# Fitting an antibody to a KfrA domain

A protein surface that mixes nonpolar side chains with charged ones poses a chemical problem: a binder must cover the former without stripping water from the latter, unless it supplies polar partners in exchange. The KfrA N-terminal DNA-binding domain-containing protein of Ferrimonas balearica presented such a surface, formed by helices and a connecting loop, to an antibody Fv. All structures and binding effects described here were computed, not measured.

Target sequence: MDDTLRRALTLLTESGKTATLAQLKARVGAQRYPMPVLIQALQQWKVAPQPLHEEVAPEPQARVAGAPSNAELQQQIDDLRQQVAELRDQLAALKPR

Starting antibody: VH: EVQLVQSGAEVKKPGESLKISCKGSGYTFTNYLIGWVRQMPGKGLEWMGMIDIRESITYYSEKFKVQVTISADKSISTAYLQWSSLKASDTAMYYCARDGDGNWAFGGYWGQGTLVTVSS VL: DIVMTQTPLSLSVTPGQPASISCRSSQSLRFSEDDTLLHWYLQKPGQSPQLLIYEVSNRASGVPDRFSGSGSGTDFTLKISRVEAEDVGVYYCMQSLQFPYTFGQGTKVEIK

Backbone model:
Amino acid sequence: MDDTLRRALTLLTESGKTATLAQLKARVGAQRYPMPVLIQALQQWKVAPQPLHEEVAPEPQARVAGAPSNAELQQQIDDLRQQVAELRDQLAALKPR
Amino acid sequence: EVQLVQSGAEVKKPGESLKISCKGSGYTFTNYLIGWVRQMPGKGLEWMGMIDIRESITYYSEKFKVQVTISADKSISTAYLQWSSLKASDTAMYYCARDGDGNWAFGGYWGQGTLVTVSS
Amino acid sequence: DIVMTQTPLSLSVTPGQPASISCRSSQSLRFSEDDTLLHWYLQKPGQSPQLLIYEVSNRASGVPDRFSGSGSGTDFTLKISRVEAEDVGVYYCMQSLQFPYTFGQGTKVEIK
């Protein structure tokens, strides 16, 4: 699997999440992988996880107007978590089809 | 507007090399995949393989893996299909098409096709 | 490889009449409860293929509502409620569940 998929799976696993197709797709969003590629990456990860971490960028020393603080980033994370929960509920309501 | 524009028709002899191109415009080329489809005269569609442009990873149908090379040049938003030694049986229409549109379907956008004729 | 089998291979239709095309896969195209990776394409004479229906039943942008798709598992159907002259061409089903992607043989639709 490529390094982008390895990094995404590493972050998901280390954040305590179960690596599912939906979560992997959400993490790599801008890179629109075909279904077979995502399935293969999940299968390889289950058999032999090979973590790959991004190099930690230095914390910004000066903040530009409009750059988010740590508190703002946490709020964005919380908002995204809420959106994921809402989408899960909407998908569950549609599944009987 | 998303467009895939392919190189022009080719007339070749067996044993010659060939590289045909597919240039993408109107979108961020590196965010998608480009696949190649063969259509032999009077026949159906055959998926040959594709390239993840950003990662430079290729996926081949086993039928075509030894016969062709799929590549890309990110700097000019162009994907390629090439043969080192053409056969008469390579006579076909070749299409490029985009994958990775998020609807799980290959070919939301297609090139106009490149006719390759290989004859003695 | 997943084999895709279309029937009929040729169809001659009076304008304004319905048409129905069947596609069968050699294994289920359902990956999950919500994902069935079967798609339909139309190739009009002298043109490139175009995506018509994705994931069984979803019309691609600009596709008229006289086109509809249905089915599940291994059996799928494309219906045209009233065939028009512009609908002539070859229709293909295709699966994107696993590599290699595979197409059906095509169904040629003609006006009689």

The prefixes H: and L: mark the antibody's heavy and light chains, each numbered sequentially, and target residues carry no prefix. A script edited the best design so far to make each variant, and edits were carried forward only when they improved on it.

## The contacts along target residues 31 to 36

The first edit, L:S96D, put an aspartate in CDR-L3, where serine had only grazed Met35 and Pro36. Predicted affinity rose sharply, and the edit was kept. The aspartate made equally faint contact, but the antibody shifted on the target. H:Asn31 gained a backbone-to-backbone hydrogen bond with Arg32, H:Tyr32 and H:Leu33 settled against that arginine, and H:Glu55 moved away from the like charge of Asp2. The gain probably reflected this repositioning, since the local contacts did not explain it.

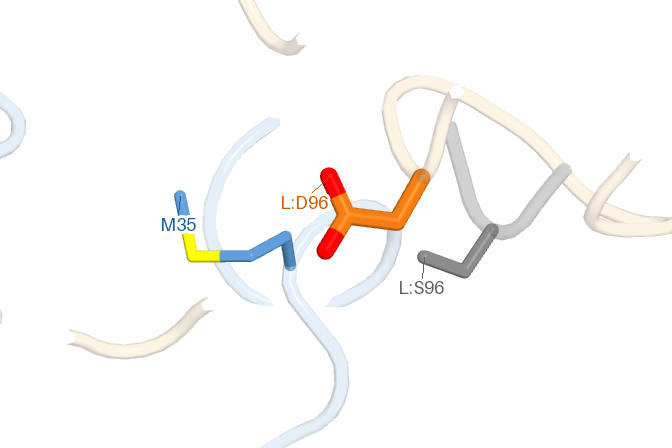
L:S96D is shown near Met35, with the old side chain gray, the new one orange and the target blue. Here and below, any dashes link polar atoms that lie close in one sampled model; a bond that most other predictions lack is treated as absent in the text.

The next variant combined H:L33P in CDR-H1 with H:D52R in CDR-H2. The leucine had rested against Arg32, Tyr33 and Pro34, while the aspartate had scarcely reached Arg32. The modelled interface improved, and this became the best design so far. H:Pro33 still touched Arg32 and Pro34, while H:Arg52 lay against Tyr33 and Pro34 and formed a salt bridge with Asp2. H:Glu55 gained a hydrogen bond to Gln31 but again approached Asp2, and H:Tyr59 lost contact with Pro34. Pairing opposite charges plausibly helped, although neither edit was tested alone.

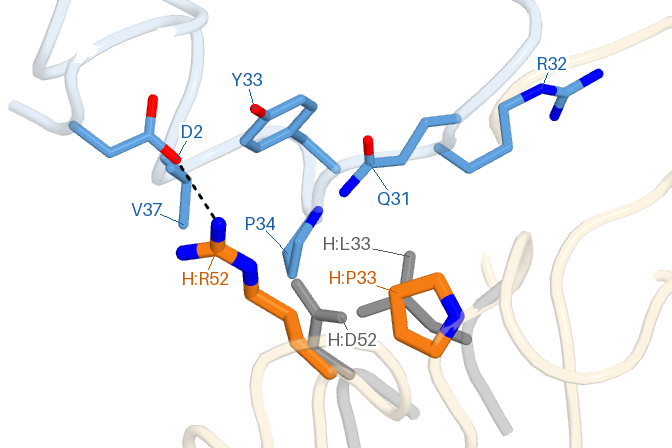
H:L33P and H:D52R are shown with target Asp2, Gln31, Arg32, Tyr33, Pro34 and Val37.

## CDR-L2 and the heavy-chain face

L:A60D changed a CDR-L2 alanine that had no persistent contact with the target. Predicted affinity held level. The aspartate also made no lasting contact, so its charge presumably had little to act on.

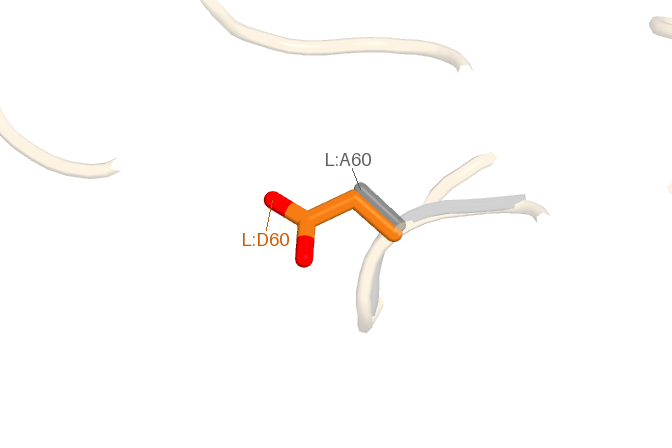
L:A60D is shown with no target residue near enough to draw.

H:Y32F removed the hydroxyl from a CDR-H1 ring lying against Arg32. The calculation had no clear preference, so tyrosine stayed. Phenylalanine preserved the contact, suggesting that the hydroxyl contributed little. A salt bridge also appeared between L:Glu55 and Lys25, without evident benefit.

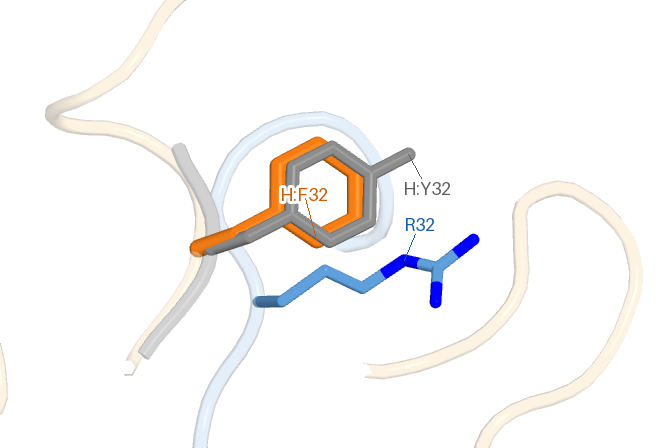
H:Y32F is shown beside target Arg32.

In CDR-H3, H:D101W was paired with H:W104Y. The aspartate had made a backbone hydrogen bond to Arg32, and the tryptophan had spanned Lys25, Val28, Gly29, Arg32, Met35 and Leu38. This variant was inferior by the score. The antibody shifted, H:Trp101 touched Glu86 in place of bonding to Arg32, and H:Tyr104 retained only Lys25. The smaller ring may have covered the patch poorly, but either edit could have caused the loss.

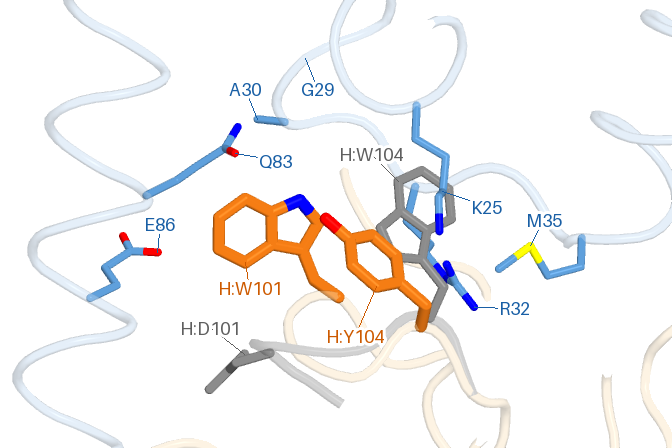
H:D101W and H:W104Y are overlaid on the old side chains near target Lys25, Arg32, Met35 and Glu86.

H:P33Y introduced an aromatic ring where proline had touched Arg32 and Pro34. The modelled interface was about as good as before, and proline remained. The new ring lay against the target's Tyr33 and Pro34, apparently an even exchange.

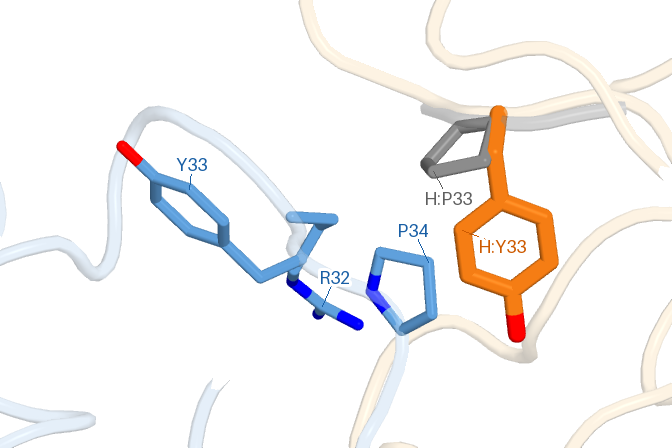
H:P33Y is shown in overlay with target Arg32, Tyr33 and Pro34.

## CDR-H2 and the CDR3 loops

H:R54K and L:D96E each preserved a charge. The CDR-H2 arginine had leaned on Gln31, and the aspartate had brushed Met35 and Pro36. Predicted affinity hardly moved, and neither edit was kept. Lysine added a hydrogen bond to Gln31, glutamate reached Met35 more fully, and L:Leu37 gained contact with Ile39. The cost of ordering and desolvating flexible side chains may have offset these additions.

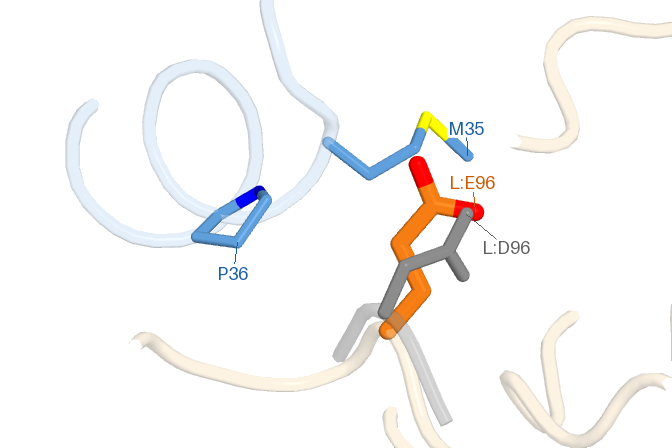
L:D96E is shown with target Met35 and Pro36.

Another variant joined H:D101S, at the backbone hydrogen bond to Arg32, with L:F99L, where a CDR-L3 ring had covered Pro34, Pro36 and Val37. The pair was disfavored by the calculation. Serine maintained the hydrogen bond, whereas leucine reached only Pro36. Aromatic faces stack well on proline rings, so lost packing was the likelier cause, though the edits were not separated.

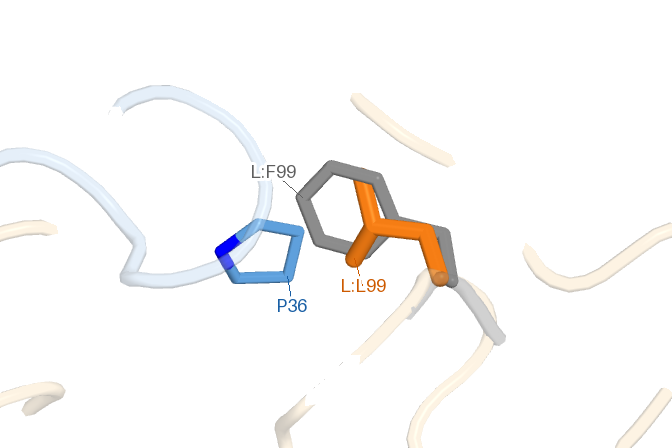
L:F99L is shown in overlay beside target Pro36.

H:R54T shortened the side chain that had rested on Gln31. The variant was comparable by the score and was set aside. Threonine made only glancing contact, and H:Glu55 lost its hydrogen bond to Gln31 while H:Thr30 gained a backbone one. This glutamine seemed able to accept different partners.

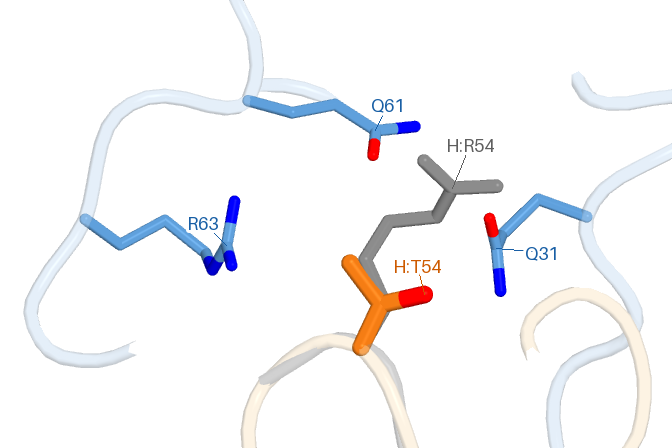
H:R54T is shown in overlay with target Gln31, Gln61 and Arg63.

H:D101E lengthened the aspartate whose backbone bonded to Arg32. Predicted affinity was essentially unchanged. The bond persisted, as it had with serine, suggesting that it tolerated modest changes of side chain.

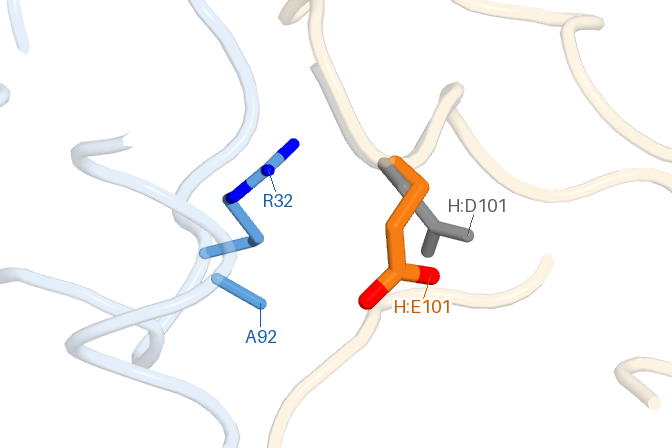
H:D101E is shown in overlay with target Arg32 and Ala92.

H:D99E extended a nearby CDR-H3 aspartate that had only skimmed Arg32. The modelled interface neither improved nor deteriorated appreciably, and aspartate was retained. Glutamate did form a salt bridge with Arg32, but the attraction perhaps only repaid the cost of removing water from both charges.

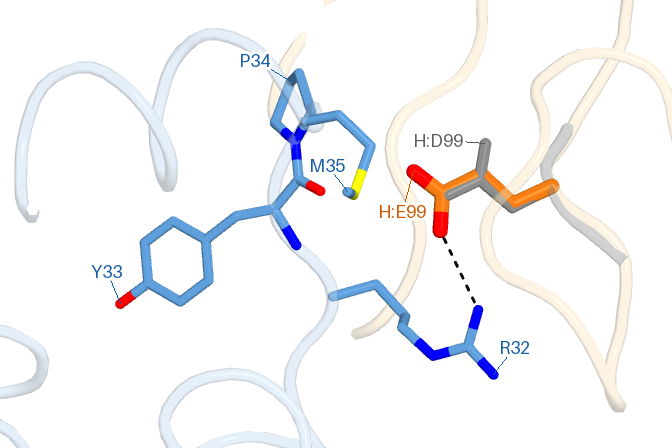
H:D99E is shown in overlay with target Arg32, Tyr33, Pro34 and Met35.

## Around the target's prolines

H:P33W and L:Y101W placed tryptophans on both chains. The proline had contacted Arg32 and Pro34, and the CDR-L3 tyrosine had rested on Pro36. Predicted affinity fell steeply. The antibody could not be placed reliably, so no new contacts could be assigned. Crowding was a plausible cause, and although H:33 had accepted tyrosine, either of the larger rings might have been responsible.

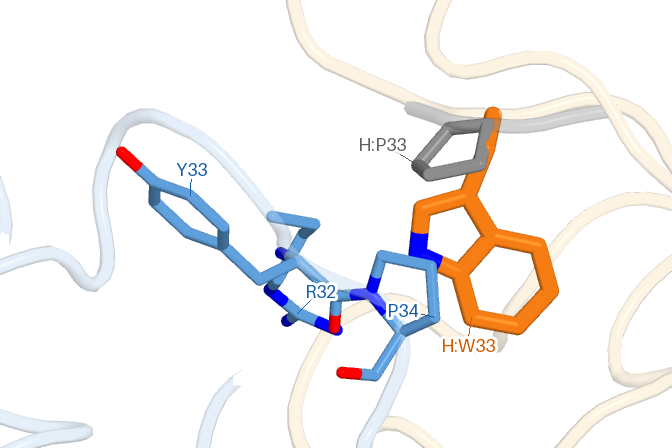
H:P33W is superimposed on the earlier complex beside target Arg32, Tyr33 and Pro34.

L:F99R substituted arginine for the ring over Pro34, Pro36 and Val37. This single edit was strongly disfavored by the calculation, which yielded no trustworthy binding arrangement. A flexible, charged side chain probably suited this nonpolar patch poorly. Together with the leucine variant, the result pointed to a preference for a broad aromatic face.

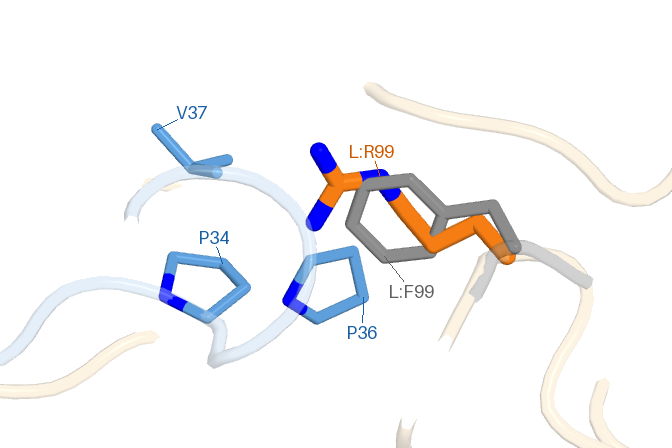
L:F99R is superimposed on the earlier complex beside target Pro34, Pro36 and Val37.

H:G100Q and L:L97F enlarged a CDR-H3 glycine whose backbone bonded to Arg32 and a CDR-L3 leucine at the fringe of Pro36 and Ile39. Predicted affinity stayed about the same, and both edits were dropped. Glutamine preserved the backbone bond, and phenylalanine pressed against Ile39. There seemed to be room for both, with little net reward for filling it.

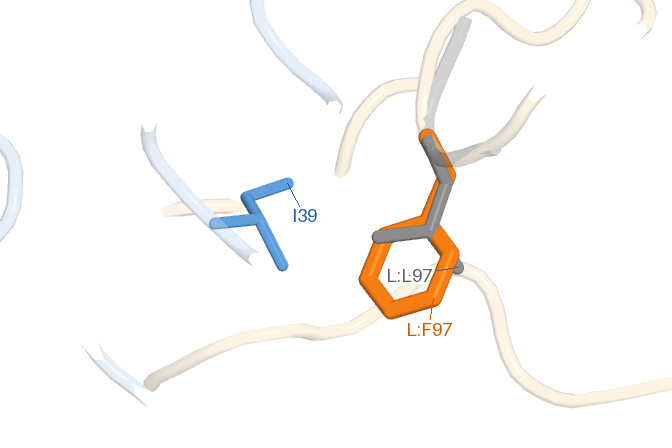
L:L97F is shown in overlay beside target Ile39.

## The helical surface and its adjoining loop

H:W104R replaced the indole that lay across Lys25, Val28, Gly29, Arg32, Met35 and Leu38. The modelled interface deteriorated. Arginine kept only a marginal contact with Lys25. It probably could not reproduce the broad nonpolar packing, and its positive charge may have been unwelcome near Lys25 and Arg32.

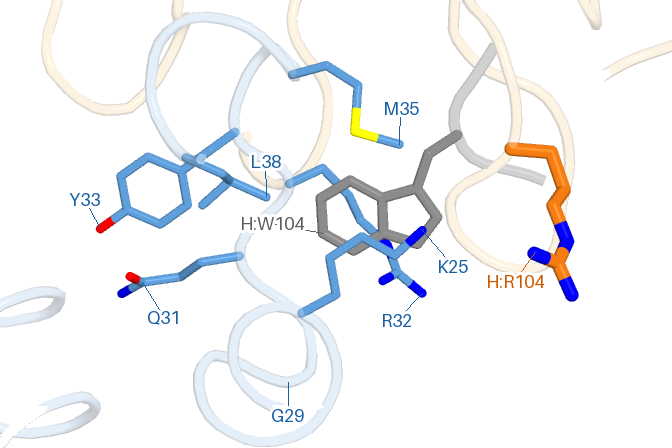
H:W104R is shown among target residues including Lys25, Gly29, Arg32, Met35 and Leu38.

L:D35W put an indole in CDR-L1, where aspartate had touched Leu21. The variant proved inferior by the score. Tryptophan reached Leu21, Ala22, Lys25 and Met35, and the antibody shifted. The wider contact did not explain the decline, though accommodating the ring may have compromised the overall fit.

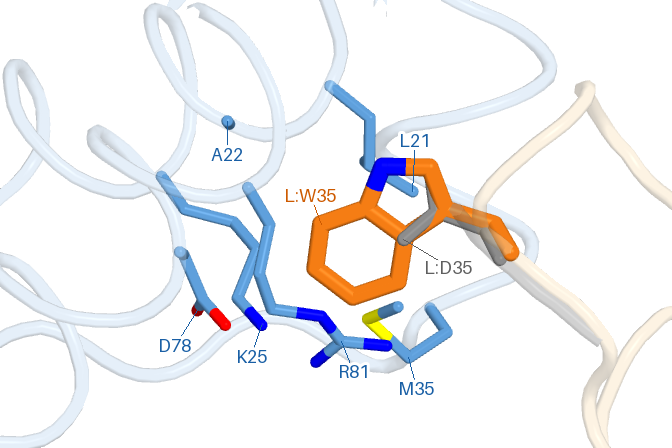
L:D35W is shown in overlay with target residues including Leu21, Ala22, Lys25 and Met35.

H:N31D was combined with the reversion L:D96S. The CDR-H1 asparagine had touched Ala30 and bonded backbone to backbone with Arg32, while the aspartate had lightly contacted Met35 and Pro36. Predicted affinity showed no clear change, and the pair was not adopted. Those contacts all survived, H:Gly102 added a backbone hydrogen bond to Arg32, and L:Leu37 reached Ile39. Despite its large early effect, L:Asp96 thus appeared dispensable here, perhaps because the heavy-chain edits supported the same arrangement.

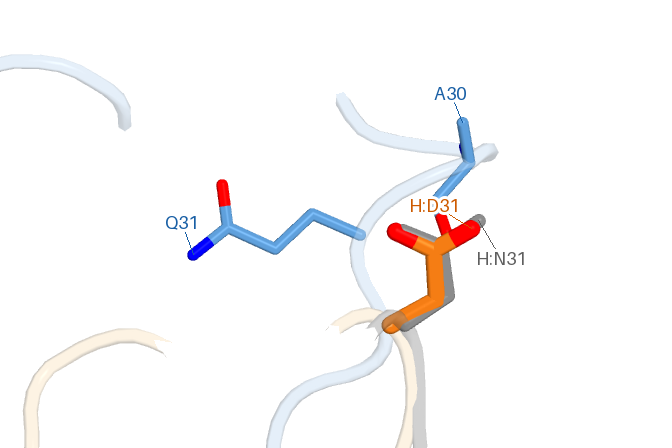
H:N31D is shown with target Ala30 and Gln31.

## The interface as a whole

The best design overall was the second variant, carrying L:S96D, H:L33P and H:D52R. It was far superior to the starting antibody by the score, and its interface was predicted with confidence.

Final antibody: VH: EVQLVQSGAEVKKPGESLKISCKGSGYTFTNYPIGWVRQMPGKGLEWMGMIRIRESITYYSEKFKVQVTISADKSISTAYLQWSSLKASDTAMYYCARDGDGNWAFGGYWGQGTLVTVSS VL: DIVMTQTPLSLSVTPGQPASISCRSSQSLRFSEDDTLLHWYLQKPGQSPQLLIYEVSNRASGVPDRFSGSGSGTDFTLKISRVEAEDVGVYYCMQDLQFPYTFGQGTKVEIK

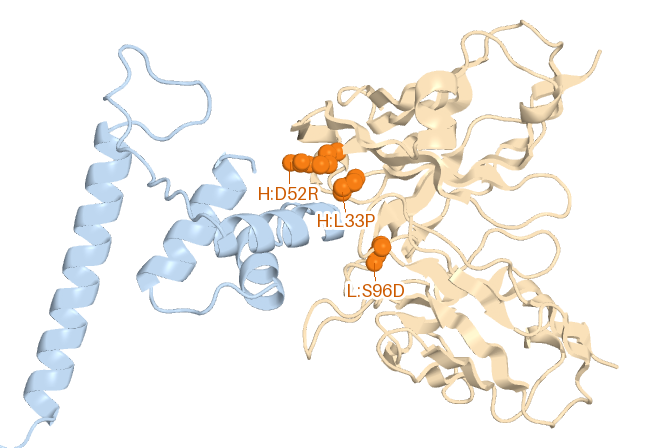
The final complex is shown with the target pale blue, the antibody pale orange and the edited side chains as orange spheres.

The predictions favored aromatic coverage of the target's nonpolar surface, most clearly by H:Trp104 over Val28, Met35 and Leu38 and by L:Phe99 over Pro34, Pro36 and Val37. L:Tyr101, L:Phe31, L:Leu37, H:Met50 and H:Tyr59 extended this packing, although none was edited alone. On the polar side, the favored design held Arg32 through backbone hydrogen bonds from H:31, H:100, H:101 and H:103, with an aromatic ring at H:32 alongside. It also set a positive H:Arg52 opposite Asp2, with proline or tyrosine serving about equally at H:33.

The calculations argued against arginine at H:104 or L:99, tryptophan at L:35, and paired tryptophans at H:33 and L:101. Less directly, they discouraged smaller side chains at H:104 and L:99. Extra contacts around the edges brought no clear predicted gain, so what they favored was keeping the aromatic core and the backbone bonds to Arg32 in place together.